# Design review: a nanobody against a head decoration protein

The starting design is a 118-residue nanobody (VHH) modelled against a head decoration protein from Alphaproteobacteria.

Target sequence: MGIVFQEGRHAGEFLVSEGNGNIARETGTIKAGVGHLEAGAVLGQITADKTFVPVNPDATDGSQTAKAILFAGVNATTTAQRATLMVRLCEVNAEALVWPSGTTGAEIAAALAQLADHFIIAR

Starting design: QVQLQESGGGLVQAGGSLRLSCAGSGRTLSTYYMAWFRQAPGKEREFVSSISRGGGTTVYRDSVKGRFTIARDNAANAVYLQMNSLKPEDTAVYYCAAINIRGFNVYWGQGTQVTVSS

Structure prediction before any mutation:
Amino acid sequence: MGIVFQEGRHAGEFLVSEGNGNIARETGTIKAGVGHLEAGAVLGQITADKTFVPVNPDATDGSQTAKAILFAGVNATTTAQRATLMVRLCEVNAEALVWPSGTTGAEIAAALAQLADHFIIAR
Amino acid sequence: QVQLQESGGGLVQAGGSLRLSCAGSGRTLSTYYMAWFRQAPGKEREFVSSISRGGGTTVYRDSVKGRFTIARDNAANAVYLQMNSLKPEDTAVYYCAAINIRGFNVYWGQGTQVTVSS
């Protein structure tokens, strides 16, 4: 029995609303090695390979900019994972979002503003 | 309630240009985020471009960056999509959308056909 079940957030529990017409979600690739990510994790995209990782305000590879929110939990510890991402036209519960450890309030506010540029509105 | 009317579509040869217009009525567009989507036959509607209420932030689908430009003219109550270097894969019905972030309602126009021949 090699699988450990972790308590996690339910898929999409952070969503308040999304635009009609199946226009808010896309499939993206979570980079191998980022570990277990939960629904509501705020993600940046690495410019060079287009993979998504937890947003990292200290980065310079593109992942410093918040661009998506993970819809359902994934385990990308050893292999990259295809995942459903919220990328536009949705309203989310800010308190239900998941941030890397040590993310400051100022960094959260900046990331929420970045998400708003894609019509992802936190309340 | 806001109503949207697209225009400017048509048939154009590859490499050519078209300018789409989206005229708003019933309500001023200045309070809405505006976007263009497109839908080719047998495919799902896909995002093309968006522009913030003040016009300061624009977003583009990767495949159209550098070729398409979204702009808004709030005094004219209109949004535009300038499409340059058109390719056959840009063939689709193009829809204008007005997005109200309170309650997250999306208002759609009727669409305008763009056909790019090789």

Residues are numbered sequentially along each chain, not by an antibody scheme, and belong to the binder unless marked as the target's. All structures and binding outcomes here are computed predictions, not measurements.

The nanobody binds through both its CDR loops and its framework. Tyr33, Ser50, Ile99 and Phe104 gather around target Phe119, while Phe37, Ile99 and Phe104 cover target Leu89. Phe37 and Trp108 rest against target Ile23, and Phe47 against target Arg88. This design is the first reference, and a candidate replaces the reference only by outperforming it.

## 1. Ile51Asn

Ile51Asn against the reference is a tie in predicted binding. In CDR2, Ile51 only grazes target Phe119, and asparagine makes no lasting contact, so the position seems to contribute little directly. The substitution is not kept.

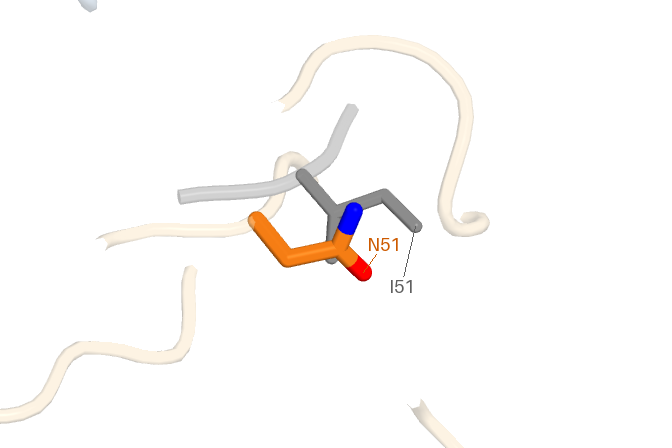
Ile51Asn, with the old side chain gray and the new one orange; target residues, blue in close-ups, are too distant to appear here. The close-ups each come from a single predicted structure, whose polar contacts are dashed; the description keeps to bonds found in a majority of the models.

## 2. Tyr33Trp, Met34Thr, Ser50Lys

Grafting Tyr33Trp, Met34Thr and Ser50Lys onto the reference greatly loosens its predicted grip. Tyr33 in CDR1 and Ser50 in CDR2 originally lie against target Phe119, which Met34 only brushes. The candidate cannot be placed reliably and is dropped. Two larger side chains may crowd that ring, though their effects are not separated.

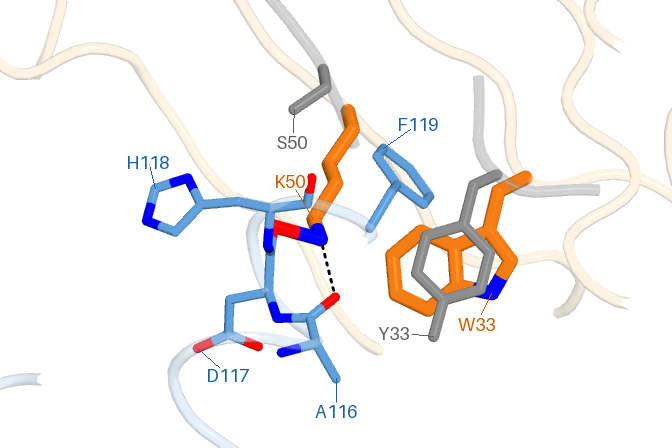
Ser50Lys and Tyr33Trp with target Ala116, Asp117, His118 and Phe119.

## 3. Tyr33Leu, Ala35Ile, Phe104Leu

Incorporating Tyr33Leu, Ala35Ile and Phe104Leu is expected to reduce affinity. Two aromatic rings touching target Phe119 disappear, and nearby Ala35 grows bulkier. Lost ring packing is a plausible cause, but there is no dependable bound model to check. The reference stands.

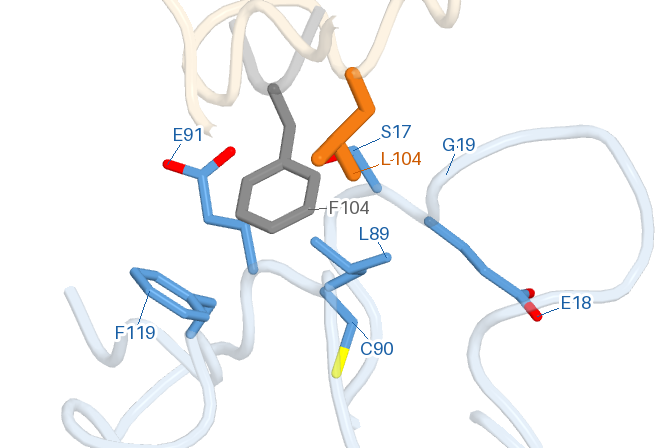
Phe104Leu with target residues including Leu89, Cys90 and Phe119.

## 4. Thr57Lys

In the Thr57Lys candidate, the predicted interaction is about as strong as before. Lysine keeps this CDR2 position's contact with target Asp117 and adds a salt bridge to it. Gly103 gains a backbone hydrogen bond to target Glu91, but Asp62 loses its salt bridge to target Lys50. These changes may cancel, and Thr57 stays.

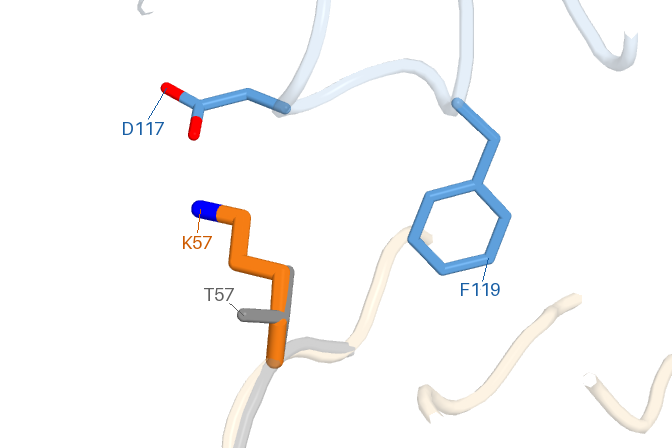
Thr57Lys with target Asp117 and Phe119, the old binder overlaid on the new pose.

## 5. Ser50Arg

After Ser50Arg, the interface is predicted to be far less stable. Serine fits against target Phe119, whereas the arginine candidate finds no convincing placement and is discarded. As with lysine in candidate 2, a long, charged side chain probably suits neither the space nor the nonpolar ring.

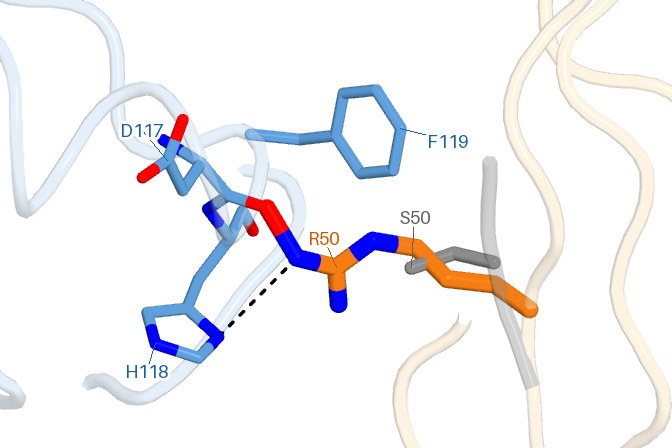
Ser50Arg with target Asp117, His118 and Phe119.

## 6. Val59Tyr

The Val59Tyr substitution reduces predicted affinity. Val59 in CDR2 rests against target His118, and tyrosine may be too large there, although its own contacts are uncertain. Valine stays.

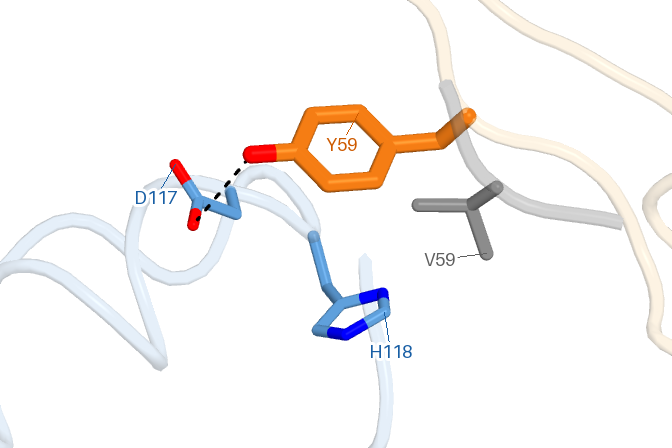
Val59Tyr with target Asp117 and His118.

## 7. Ser50Ala

Set against the reference, Ser50Ala has the advantage in predicted binding. Alanine still touches target Phe119, now joined by Thr57 and Val59, and Arg102 gains a salt bridge to target Glu91. Phe37 leaves target Leu89, and Ile101 leaves target Ile121. Removing the hydroxyl plausibly avoids burying a polar group against the ring while keeping the side chain small. This candidate becomes the reference.

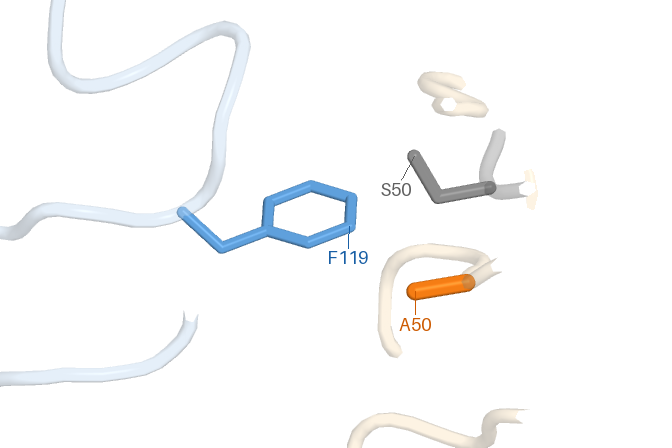
Ser50Ala with target Phe119.

## 8. Ala50Ser, Thr57Ile, Gly103Arg

Adding Ala50Ser, Thr57Ile and Gly103Arg loosens the modelled grip. The restored serine still meets target Phe119, but Ile57 lies against target Asp117 instead, and Ser52 and Val59 also lose the ring. Arg103 finds no steady partner, and the Arg102 salt bridge disappears. Undoing Ser50Ala likely explains part of the decline, and none of these is kept.

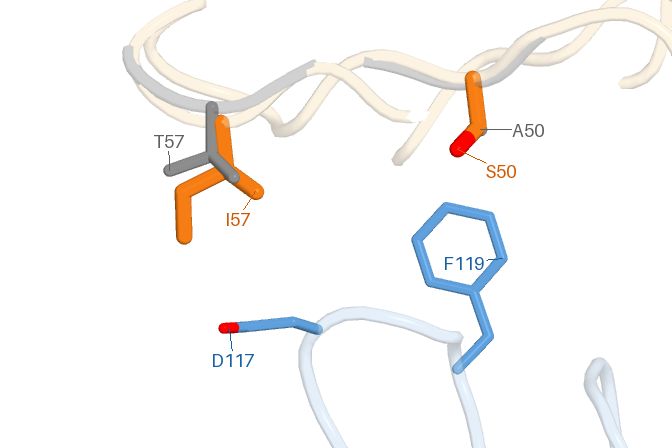
Thr57Ile and Ala50Ser with target Asp117 and Phe119, the old binder overlaid on the new pose.

## 9. Ser52Val, Phe104Ser, Val106Trp

Incorporating Ser52Val, Phe104Ser and Val106Trp is expected to cut affinity sharply. In the reference, Ser52 touches target Phe119, while CDR3 lies along a target strand: Phe104 on target Val16, Ser17 and Glu18, and Val106 on target Gly19. Removing one ring and adding a larger one nearby may spoil that fit, but no trustworthy pose shows how. The reference is unchanged.

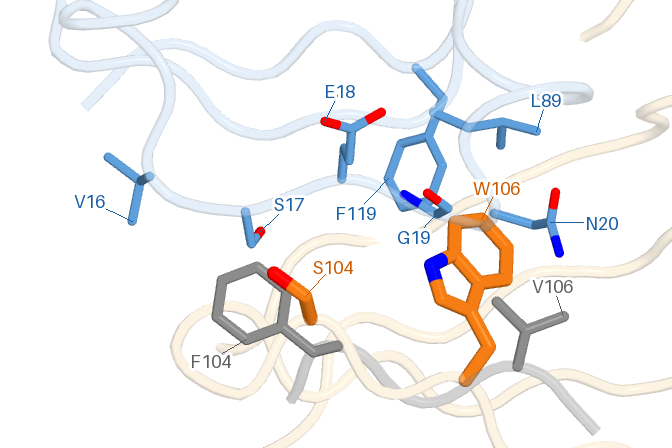
Phe104Ser and Val106Trp with target Val16 through Asn20, Leu89 and Phe119.

## 10. Ile99Val

In the Ile99Val candidate, the predicted interaction is strengthened. This CDR3 residue touches target Ile23 and Leu89 both before and after, so the contacts do not explain the gain. Valine, still branched and hydrophobic but one carbon smaller, may simply fit more easily. It joins Ala50 in the reference.

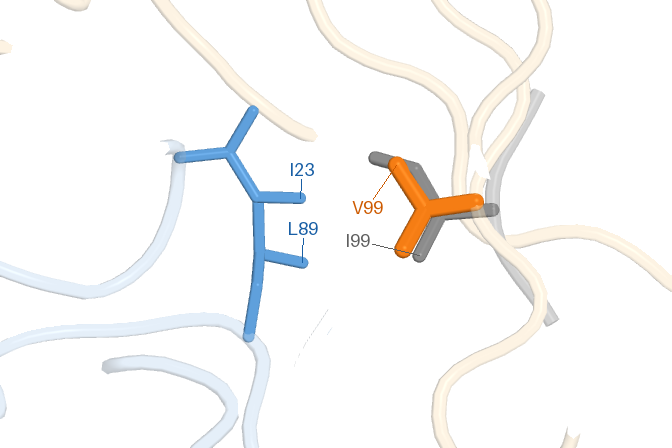
Ile99Val with target Ile23 and Leu89.

## 11. Gly55Asp, Arg102Pro, Asn105Met

After Gly55Asp, Arg102Pro and Asn105Met, the modelled interface is less stable. Positions 55 and 105 have no lasting target contact in either form. Proline gives up the salt bridge to target Glu91, and neighbouring Ile101 loses its backbone hydrogen bond to target Ser17. Proline's rigid backbone may disturb CDR3, but it is not tested alone. All three are dropped.

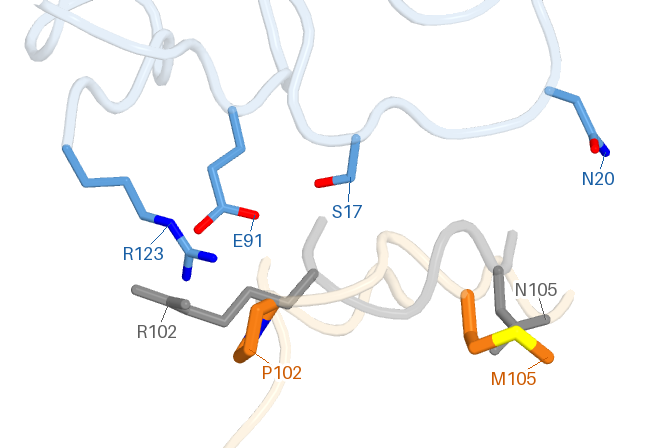
Arg102Pro and Asn105Met with target Ser17, Asn20, Glu91 and Arg123.

## 12. Tyr33Trp

The Tyr33Trp substitution greatly reduces predicted affinity. Tyrosine touches target Leu89 and Phe119, whereas tryptophan touches target Phe119 and Ile121. Phe37 and Phe104 gain packing, but Ser52 and Thr57 lose target Phe119, and Val99 loses target Ile23. The larger indole seems to fit this cluster poorly, and Tyr33 stays.

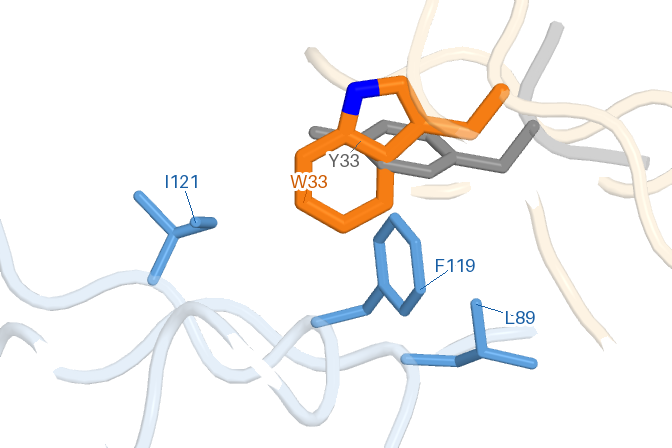
Tyr33Trp with target Leu89, Phe119 and Ile121.

## 13. Arg53Glu, Asn100Lys, Ile101Ser

Against the reference, Arg53Glu, Asn100Lys and Ile101Ser together have the advantage in predicted binding. Positions 53 and 100 make no steady target contact before or after. Ile101 lies on target Leu89, Cys90 and Glu91, with a backbone hydrogen bond to target Ser17; Ser101 instead makes one to target Arg123.

Gly103 gains a backbone hydrogen bond to target Glu91, and Phe37 replaces Tyr33 and Val99 on target Leu89. CDR3 appears to settle differently, though no single substitution can take the credit. All three enter the reference.

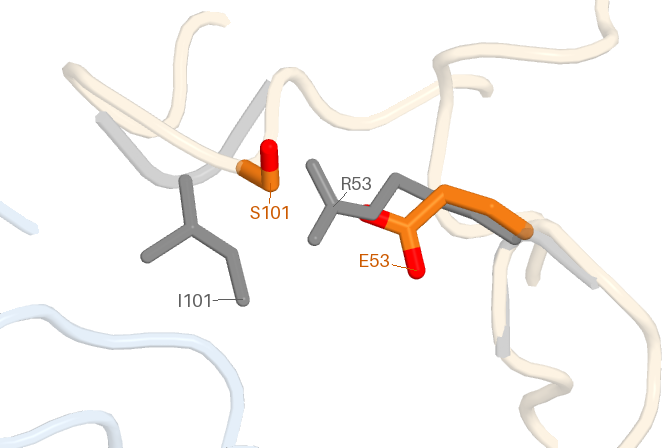
Ile101Ser and Arg53Glu, the old binder overlaid on the new pose, with no target residue near enough to draw.

## 14. Phe104Ala

Placing Phe104Ala on the reference greatly loosens its predicted grip. The ring spans target Glu18, Leu89, Cys90, Glu91 and Ile121, while alanine offers only a backbone-to-backbone hydrogen bond with target Asn20. Ser101 also loses its bond to target Arg123. Phe104 appears to anchor CDR3 and is retained.

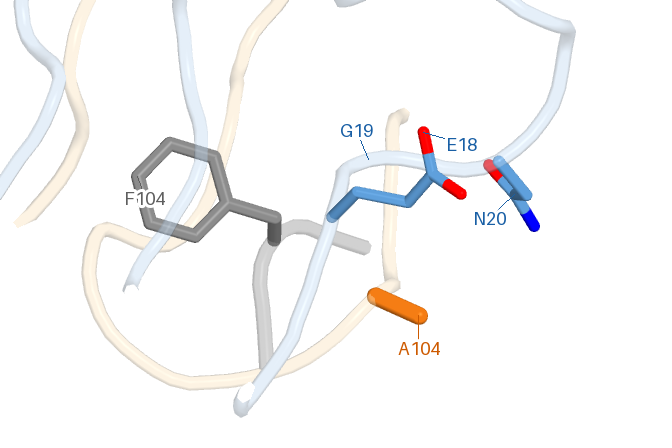
Phe104Ala with target Glu18, Gly19 and Asn20.

## 15. Tyr33Trp, Met34Ile, Gly55Ser

Incorporating Tyr33Trp, Met34Ile and Gly55Ser is expected to lower affinity steeply. Positions 34 and 55 hold no steady target contact. Trp33 keeps target Phe119 and adds target Leu89 and Ile121, so lost contacts do not account for the result. Candidate 12 points to tryptophan as the likely cause, and the reference stands.

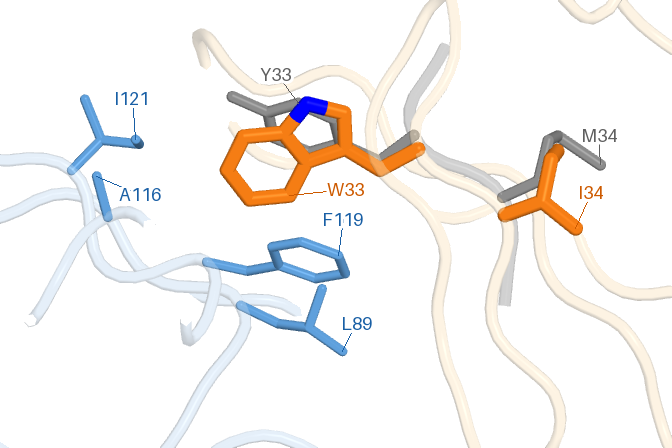
Tyr33Trp and Met34Ile with target Leu89, Ala116, Phe119 and Ile121.

## 16. Tyr33Trp, Gly55Ser, Arg102Ser

With Tyr33Trp, Gly55Ser and Arg102Ser, the predicted interaction is much weakened. Trp33 again reaches target Leu89, Phe119 and Ile121, and Ser55 has no partner. Ser102 removes a like-charge encounter with target Arg123, along with the packing there. Thr57 loses target Phe119, Gly103 its hydrogen bond, and Phe104 target Ile121. Tryptophan probably outweighs any electrostatic relief, and the candidate is dropped.

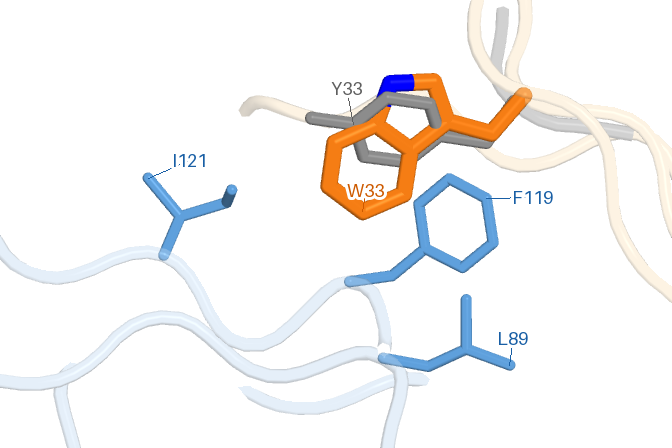
Tyr33Trp with target Leu89, Phe119 and Ile121.

## The resulting design and the target's preferences

The best design is candidate 13, which carries Ser50Ala, Arg53Glu, Ile99Val, Asn100Lys and Ile101Ser. Its interface is modelled confidently, and its predicted binding is far better than the starting design's.

Final sequence: QVQLQESGGGLVQAGGSLRLSCAGSGRTLSTYYMAWFRQAPGKEREFVSAISEGGGTTVYRDSVKGRFTIARDNAANAVYLQMNSLKPEDTAVYYCAAVKSRGFNVYWGQGTQVTVSS

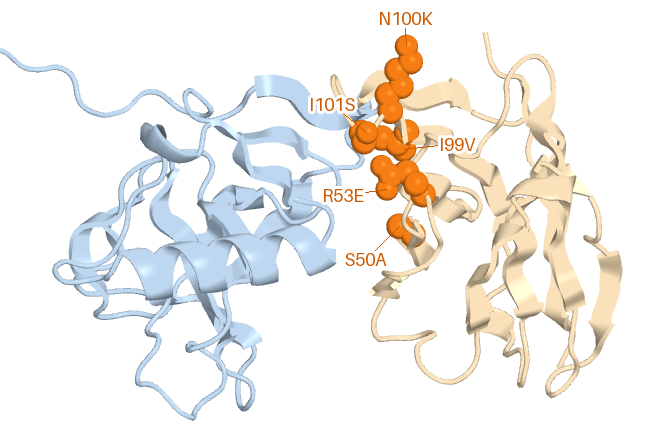
The final complex, with the target pale blue, the binder pale orange and side chains that differ from the start as orange spheres.

The predictions favor a close fit around target Phe119, made by Tyr33 and the compact Ala50, Ser52, Thr57 and Val59. Position 50 does best small and nonpolar. In CDR3 they favor the Phe104 ring across target Leu89 and the neighbouring strands, and valine over isoleucine at 99. The preferred pose also has backbone hydrogen bonds linking Ser101, Gly103 and Val106 to target Arg123, Glu91 and Asn20, respectively. The framework aromatics Phe37, Phe47 and Trp108, never varied, cover target Ile23, Arg88 and Leu89.

The predictions argue against tryptophan at 33, long charged side chains at 50, tyrosine at 59 and loss of the ring at 104, and more tentatively against proline at 102. On this target, added bulk or a new salt bridge does not by itself bring better predicted binding.